Scientist: The target is dihydrofolate reductase type 1 from Tn4003.

Target sequence: MTLSIIVAHDKQRVIGYQNQLPWHLPNDLKHIKQLTTGNTLVMARKTFNSIGKPLPNRRNVVLTNQASFHHEGVDVINSLDEIKELSGHVFIFGGQTLYEAMIDQVDDMYITVIDGKFQGDTFFPPYTFENWEVESSVEGQLDEKNTIPHTFLHLVRRKGK

Starting minibinder: MLTKEEAKKMFEEAVEAGYDVAYAISQAIQLARFSGEKETADKLAKAEEELDKFLEKTFDELYNKLKEKYGF

Predicted structure:
Amino acid sequence: MTLSIIVAHDKQRVIGYQNQLPWHLPNDLKHIKQLTTGNTLVMARKTFNSIGKPLPNRRNVVLTNQASFHHEGVDVINSLDEIKELSGHVFIFGGQTLYEAMIDQVDDMYITVIDGKFQGDTFFPPYTFENWEVESSVEGQLDEKNTIPHTFLHLVRRKGK
Amino acid sequence: MLTKEEAKKMFEEAVEAGYDVAYAISQAIQLARFSGEKETADKLAKAEEELDKFLEKTFDELYNKLKEKYGF
């Protein structure tokens, strides 16, 4: 099992505002699809509610203590310990509480850094490049539909950290 | 008279539909905010939070009763 974080955050590590992304950036949606197709997403129920449907062509796993929760195409787990029972490449897809719980356990992180400062009420936890090596850094291309500068980072945990 | 399977399916469809409404409100929040309608976005955000709490509590209550009655 490979365990990764996938996240987009702004310059102040904002990841959301009122249960939604503060930005509109189709390139990031394509990036998420390219990385996670054929693999597994794990997300909190509120994050699933914000996307509304399971993402196609991958396993969608929702972590919740709500006994009644159900959605076609979604597998439900009730504890963080169940994440380690998953197989293949597993991506932690948010929100804030799940990122906080998992950042010390993941092998790597795929981070889209949004070059802006947005109003937010949820944040990605602090991290330091003393613990994370930049495996790749790719500038996102701007166009008429993608007007916010952004960078796609792949960070791998430094040995012994 | 409903079968166990019919009751389970009806319940699952109701849960899914309820959260589809919550999702629609969330999309409206984003639309309102991107359109500069901050006051409306805040009202929608409050409504979404209240709906989420209502759905969680009420569907859990119903689920427990159905589980006891139908054995699922």

Colleague: None of these binders has been made or tested; all structures and effects on binding are predictions.

Scientist: Is Q30M+D60R likely to harm binding?

Colleague: Yes, likely very harmful. In the parent, binder Gln30 hydrogen-bonds to the backbone of target Leu21, and binder Asp60 to target Ala67 and Ser68. Methionine and arginine are poor mimics of those hydrogen-bond acceptors, but the variant cannot be placed reliably on the target, so the cause is uncertain.

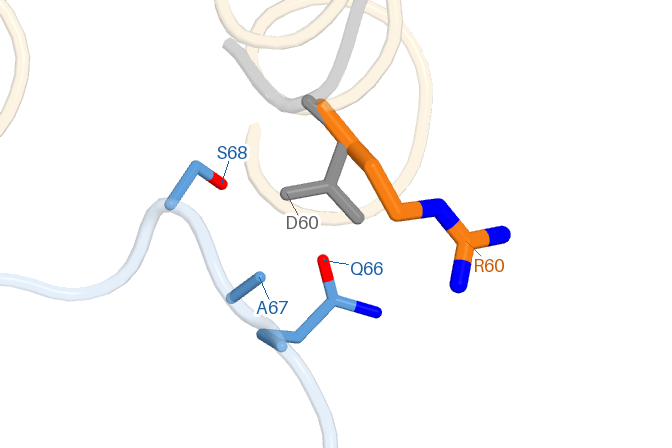
D60R beside target Gln66, Ala67 and Ser68, with the old side chain gray, the new one orange and target residues blue. These views use one predicted model apiece and draw its polar contacts as dashes; the text goes by what most predictions agree on, which may be fewer bonds.

Scientist: How would you describe the impact of I29T?

Colleague: Positive, most likely. Ile29, on the binder's first helix, only grazes target Gln18, whereas threonine settles against it. A smaller, polar side chain may suit this polar loop better. This variant becomes the parent.

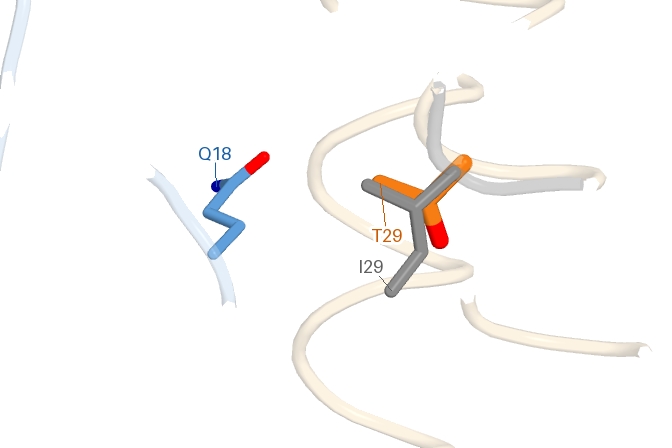
I29T beside target Gln18.

Scientist: Is E12S+E56S a gain or a loss?

Colleague: Seemingly a loss. Binder Ser12 still meets target His70, as glutamate did. On the second helix, though, Glu56 formed a salt bridge with target Arg45 and lay against Gln66, and serine hardly reaches either. Lost reach may matter, though the substitutions aren't separated.

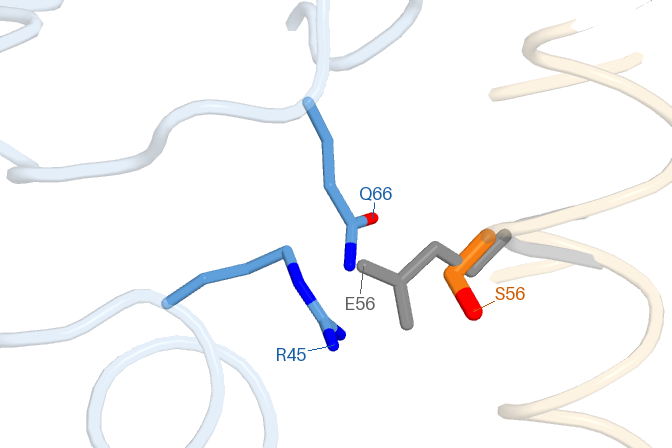
E56S with target Arg45 and Gln66.

Scientist: True or false: E16D strengthens binding.

Colleague: False; predicted binding weakens. Binder Asp16 keeps the hydrogen bond to target His70 and contact with His71, but loses glutamate's snug fit against His70 and its bond to the Glu72 backbone. Aspartate is probably too short to span this loop.

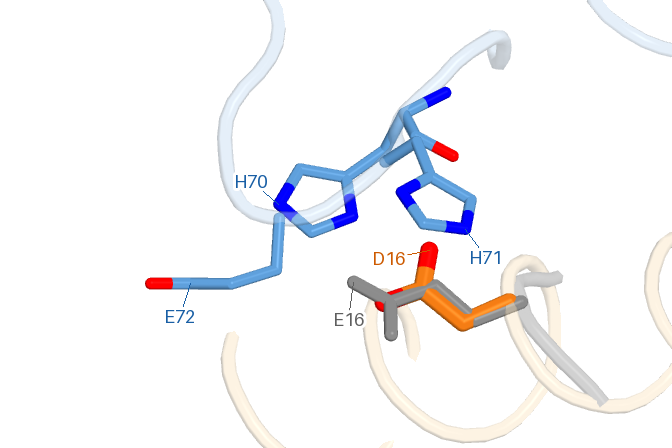
E16D with target His70, His71 and Glu72.

Scientist: Is Q30L+Y63L predicted to strengthen or weaken binding?

Colleague: To weaken it. Binder Leu30 still touches target Gln20, but its hydrocarbon side chain cannot hydrogen-bond to the Leu21 backbone. Binder Leu63 retains tyrosine's contacts with target Ala67 and Ser68. The missing bond is a plausible cause, although binder Glu16 also loses hold of target His70.

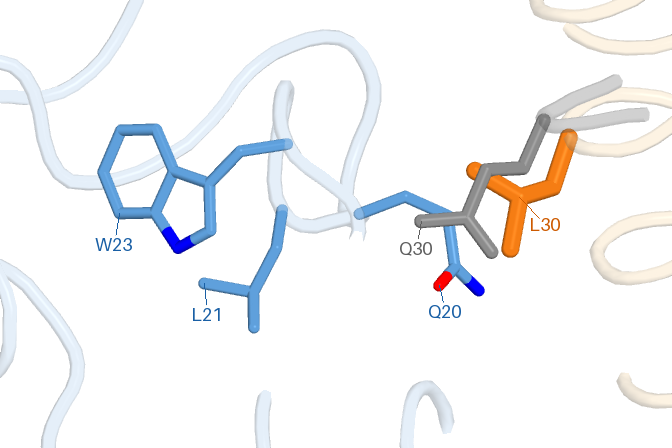
Q30L with target Gln20, Leu21 and Trp23.

Scientist: Is E16Q+Y23F+R33E likely to be harmful?

Colleague: Yes, likely harmful. Binder Phe23 covers target Ser50, Ile51 and Gly52 just as tyrosine did. However, binder Gln16 lets go of target His70, and binder Glu33 stays against target Tyr17 without arginine's hydrogen bond to Gln18. Either loss could contribute.

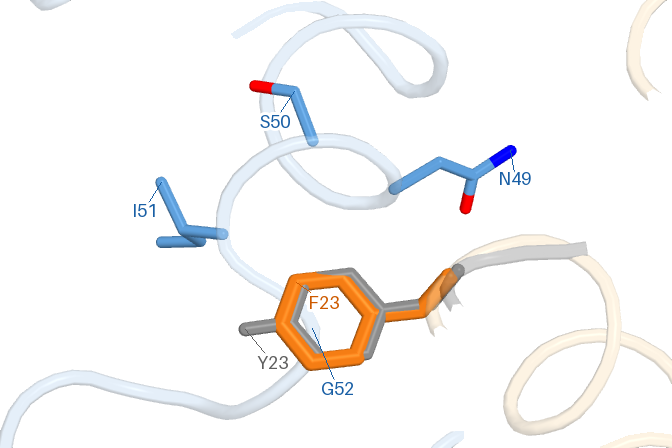
Y23F with target Asn49, Ser50, Ile51 and Gly52.

Scientist: What impact would S26Q+R33W have?

Colleague: Negative, most likely. Binder Ser26 nestles against target Gln20 and hydrogen-bonds to it, while glutamine retains only a bond through its own backbone. Binder Trp33 touches target Tyr17 but drops the bond to Gln18, and binder Gln30 loses its bond to target Leu21. The added bulk may disturb this loop's fit.

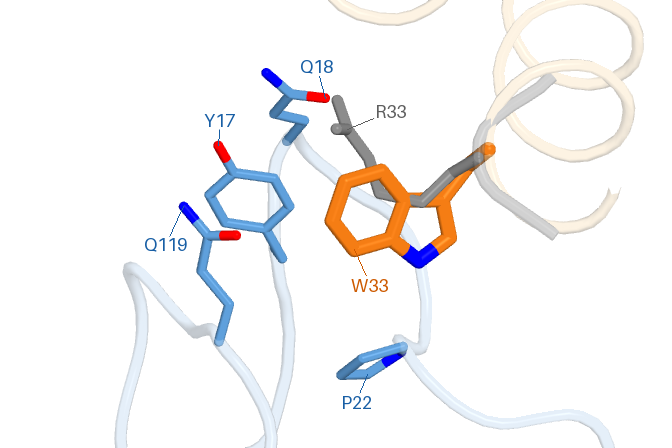
R33W with target Tyr17, Gln18, Pro22 and Gln119.

Scientist: Is L31V+R33M+E48Q a gain or a loss, in your view?

Colleague: Seemingly a large loss. Binder Met33 abandons target Tyr17 and Gln18 for Gln20, which binder Ser26 and Gln30 no longer rest against. Binder Gln48, like glutamate, only skims the target. Binder position 31 has no lasting target contact with either side chain, so any effect there is presumably indirect.

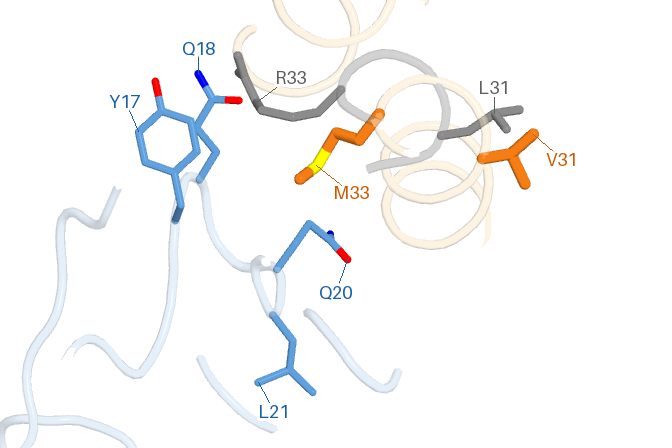
R33M and L31V with target Tyr17, Gln18, Gln20 and Leu21.

Scientist: True or false: E56D improves binding.

Colleague: False; binding is expected to weaken. Binder Asp56 keeps the salt bridge to target Arg45 and even adds a hydrogen bond to Gln66, while binder Tyr19 slips off target Asn49. The contacts don't clearly explain the result, but preserving the charge appears insufficient.

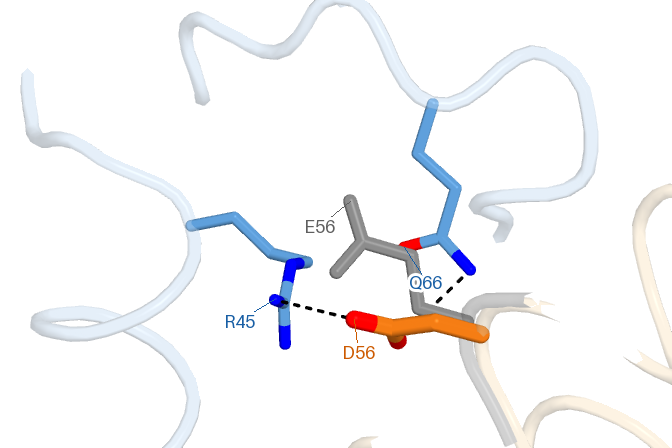
E56D with target Arg45 and Gln66.

Scientist: Should R33M+E48M strengthen or weaken binding?

Colleague: It is predicted to weaken it. Binder Met48 only brushes target Asn19, and Met33 again leaves target Tyr17 and Gln18 for Gln20. Binder Tyr23 also loses target Ser50, and binder Gln30 its bond to Leu21. Arginine may help hold the first helix in register, though it is never replaced alone.

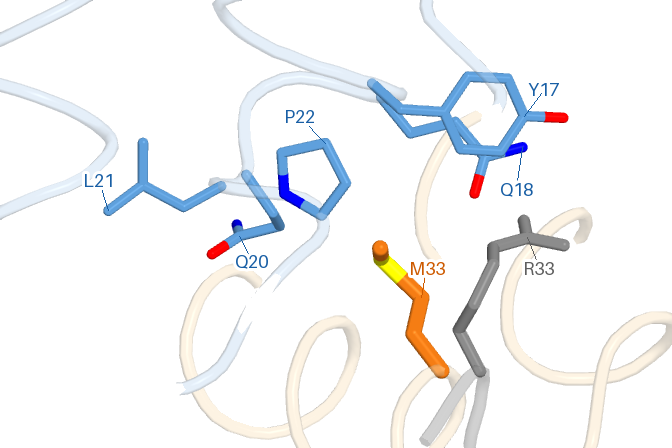
R33M with target Tyr17, Gln18, Gln20, Leu21 and Pro22.

Scientist: Is A45L+D52E likely to hurt binding?

Colleague: Yes, likely a great deal. Binder Leu45 touches target Gln18 as alanine did. Binder Glu52 keeps aspartate's links to target Arg45 and Asn49 and adds a salt bridge to Lys46. Farther away, binder Glu16 loses target His70 and binder Tyr19 loses target Asn49. Perhaps the longer side chains shift the whole binder, outweighing the local gain.

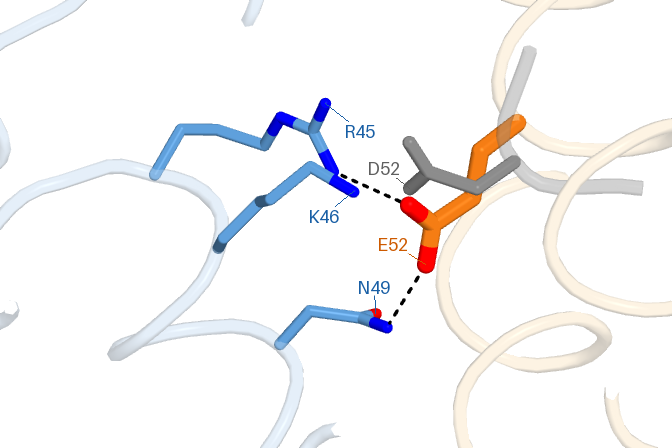
D52E with target Arg45, Lys46 and Asn49.

Scientist: How would you describe the effect of E48Y+E56Q?

Colleague: Positive, most likely. Where glutamate scarcely reached, binder Tyr48 lies against target Asn19 and hydrogen-bonds to target Asn49. Binder Gln56 gives up the salt bridge but is long enough to rest on target Arg45 and Gln66. Binder Glu49 also gains a salt bridge to target Lys46. Both substitutions enter the parent, and their shares of the credit are unknown.

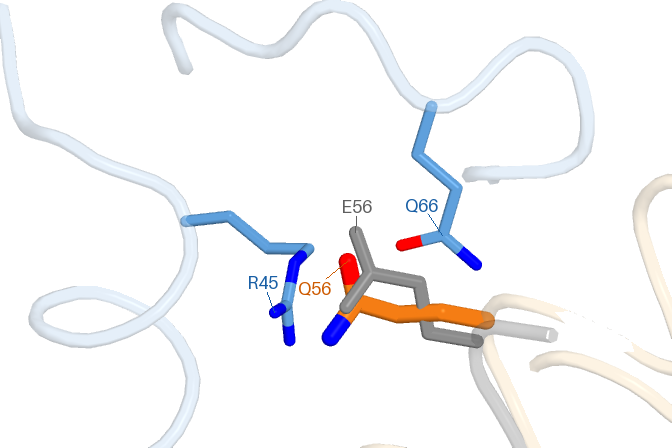
E56Q with target Arg45 and Gln66.

Scientist: Would you call Y19Q+A22L+Q30K a gain or a loss?

Colleague: Seemingly a gain. Binder Gln19 trades tyrosine's contacts with target Asn49 and Gln66 for a hydrogen bond to the His70 backbone. Binder Leu22 just reaches target Asn49, unlike alanine. Binder Lys30 keeps the Gln20 contact and bonds to the target backbone at Trp23 as well as Leu21, as suits an amine facing carbonyls. These changes may offset the bonds that binder Tyr48 and Asp52 lose to target Asn49. All three carry forward.

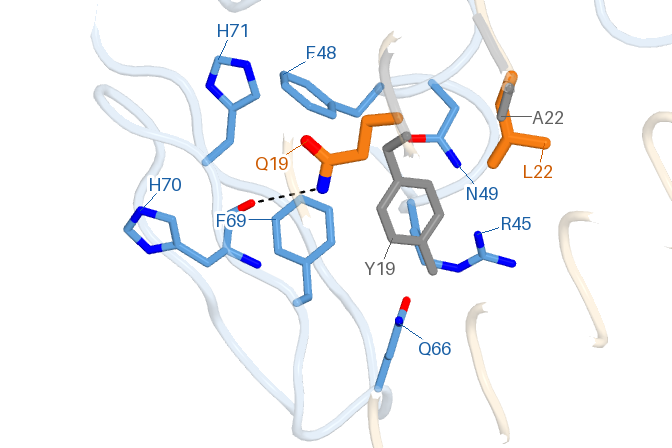
Y19Q and A22L with target residues including Asn49, Gln66 and His70.

Scientist: True or false: S26H+Y63W strengthens binding.

Colleague: False; modelled binding gets weaker. Binder His26 reaches beyond serine's partner, target Gln20, to Asn19 and Ser50, but binder Gln27 and Lys30 lose contacts with Gln20, and Thr29 with Gln18. The ring may crowd out its neighbors. Binder Trp63 keeps tyrosine's contacts.

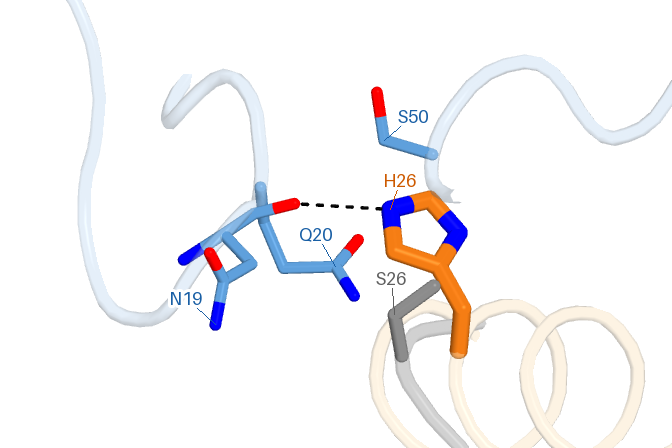
S26H with target Asn19, Gln20 and Ser50.

Scientist: Is E49N predicted to strengthen or weaken binding?

Colleague: Neither; predicted binding stays about the same. Asparagine at binder position 49 preserves the hydrogen bond to target Asn19 and loses the salt bridge to Lys46, suggesting that bridge adds little. The parent keeps glutamate.

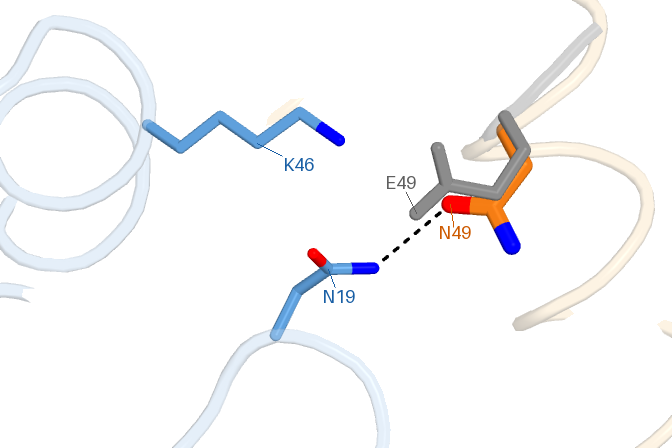
E49N with target Asn19 and Lys46.

Scientist: Is V15R+Q27Y likely to be harmful?

Colleague: Yes, likely harmful. Binder Val15 sat against target His70; arginine instead contacts Phe69 and bonds to Gln66 and Ser68, while binder Glu16 and Gln19 lose their bonds to His70. Binder Tyr27 also forfeits glutamine's bond to target Gln20. The new contacts apparently don't compensate.

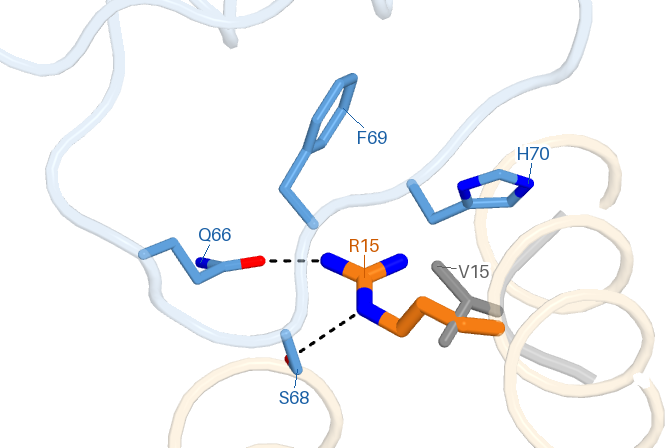
V15R with target Gln66, Ser68, Phe69 and His70.

Scientist: How would you describe the impact of Y48L?

Colleague: Negative, most likely. Binder Leu48 makes only glancing contact with target Asn19, and binder Gln19, Ser26 and Thr29 lose contacts too. Tyrosine's longer, flat side chain probably braces the binder against this loop.

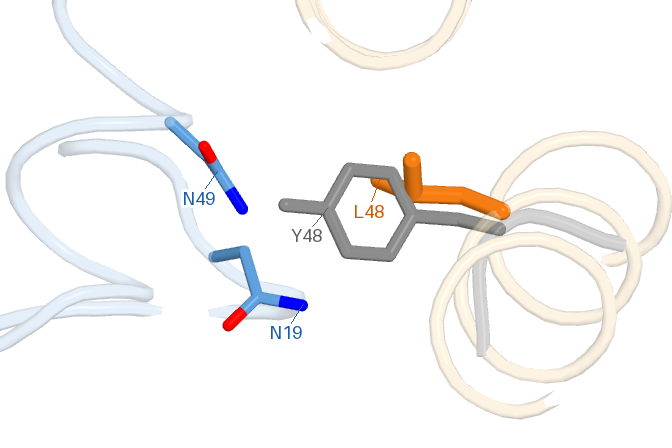
Y48L with target Asn19 and Asn49.

Scientist: Is Y63W alone a gain or a loss?

Colleague: Seemingly neither; a wash. Binder Trp63 covers target Ala67 and Ser68 as tyrosine does, so the parent stays. That points to S26H as the likelier cause of the earlier pair's setback.

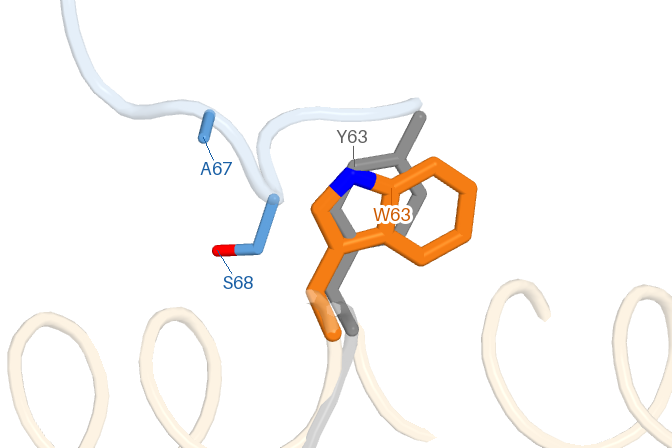
Y63W with target Ala67 and Ser68.

Scientist: Which design comes out best?

Colleague: The one carrying Y19Q+A22L+I29T+Q30K+E48Y+E56Q, which is predicted to bind far better than the start, with a confidently modelled interface.

Final sequence: MLTKEEAKKMFEEAVEAGQDVLYAISQATKLARFSGEKETADKLAKAYEELDKFLQKTFDELYNKLKEKYGF

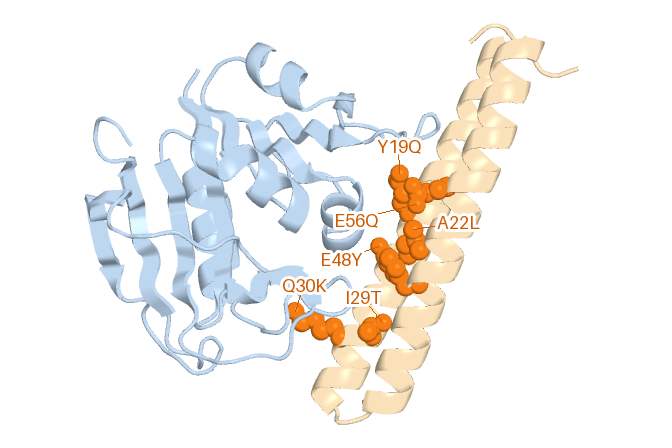
The final complex, with the target pale blue, the binder pale orange and side chains that differ from the start as orange spheres.

Scientist: So what does this target want from a binder?

Colleague: The predictions favor a largely polar surface with side chains of well-matched length. Along the target loop from Tyr17 to His24, they favor small binder residues at 26 and 29, a hydrogen-bond donor such as lysine at 30, Arg33, and Tyr48 against target Asn19. Binder Phe34 and Tyr23 supply aromatic contact throughout, though neither is varied alone.

Around target His70, they favor binder Val15, Gln19 and a full-length Glu16. Near target Arg45, the preferred combination is binder Asp52 and Gln56, where length seems to matter more than charge. At target Ala67 and Ser68, it is binder Asp60 with tyrosine or tryptophan at 63.

They argue against shortening binder residues 16 or 56 and, less certainly because these substitutions come in groups, against enlarging 26, 45 or 52, or putting a nonpolar side chain at 30 or 33. An extra salt bridge or hydrogen bond is no sure gain, especially when established contacts elsewhere are lost.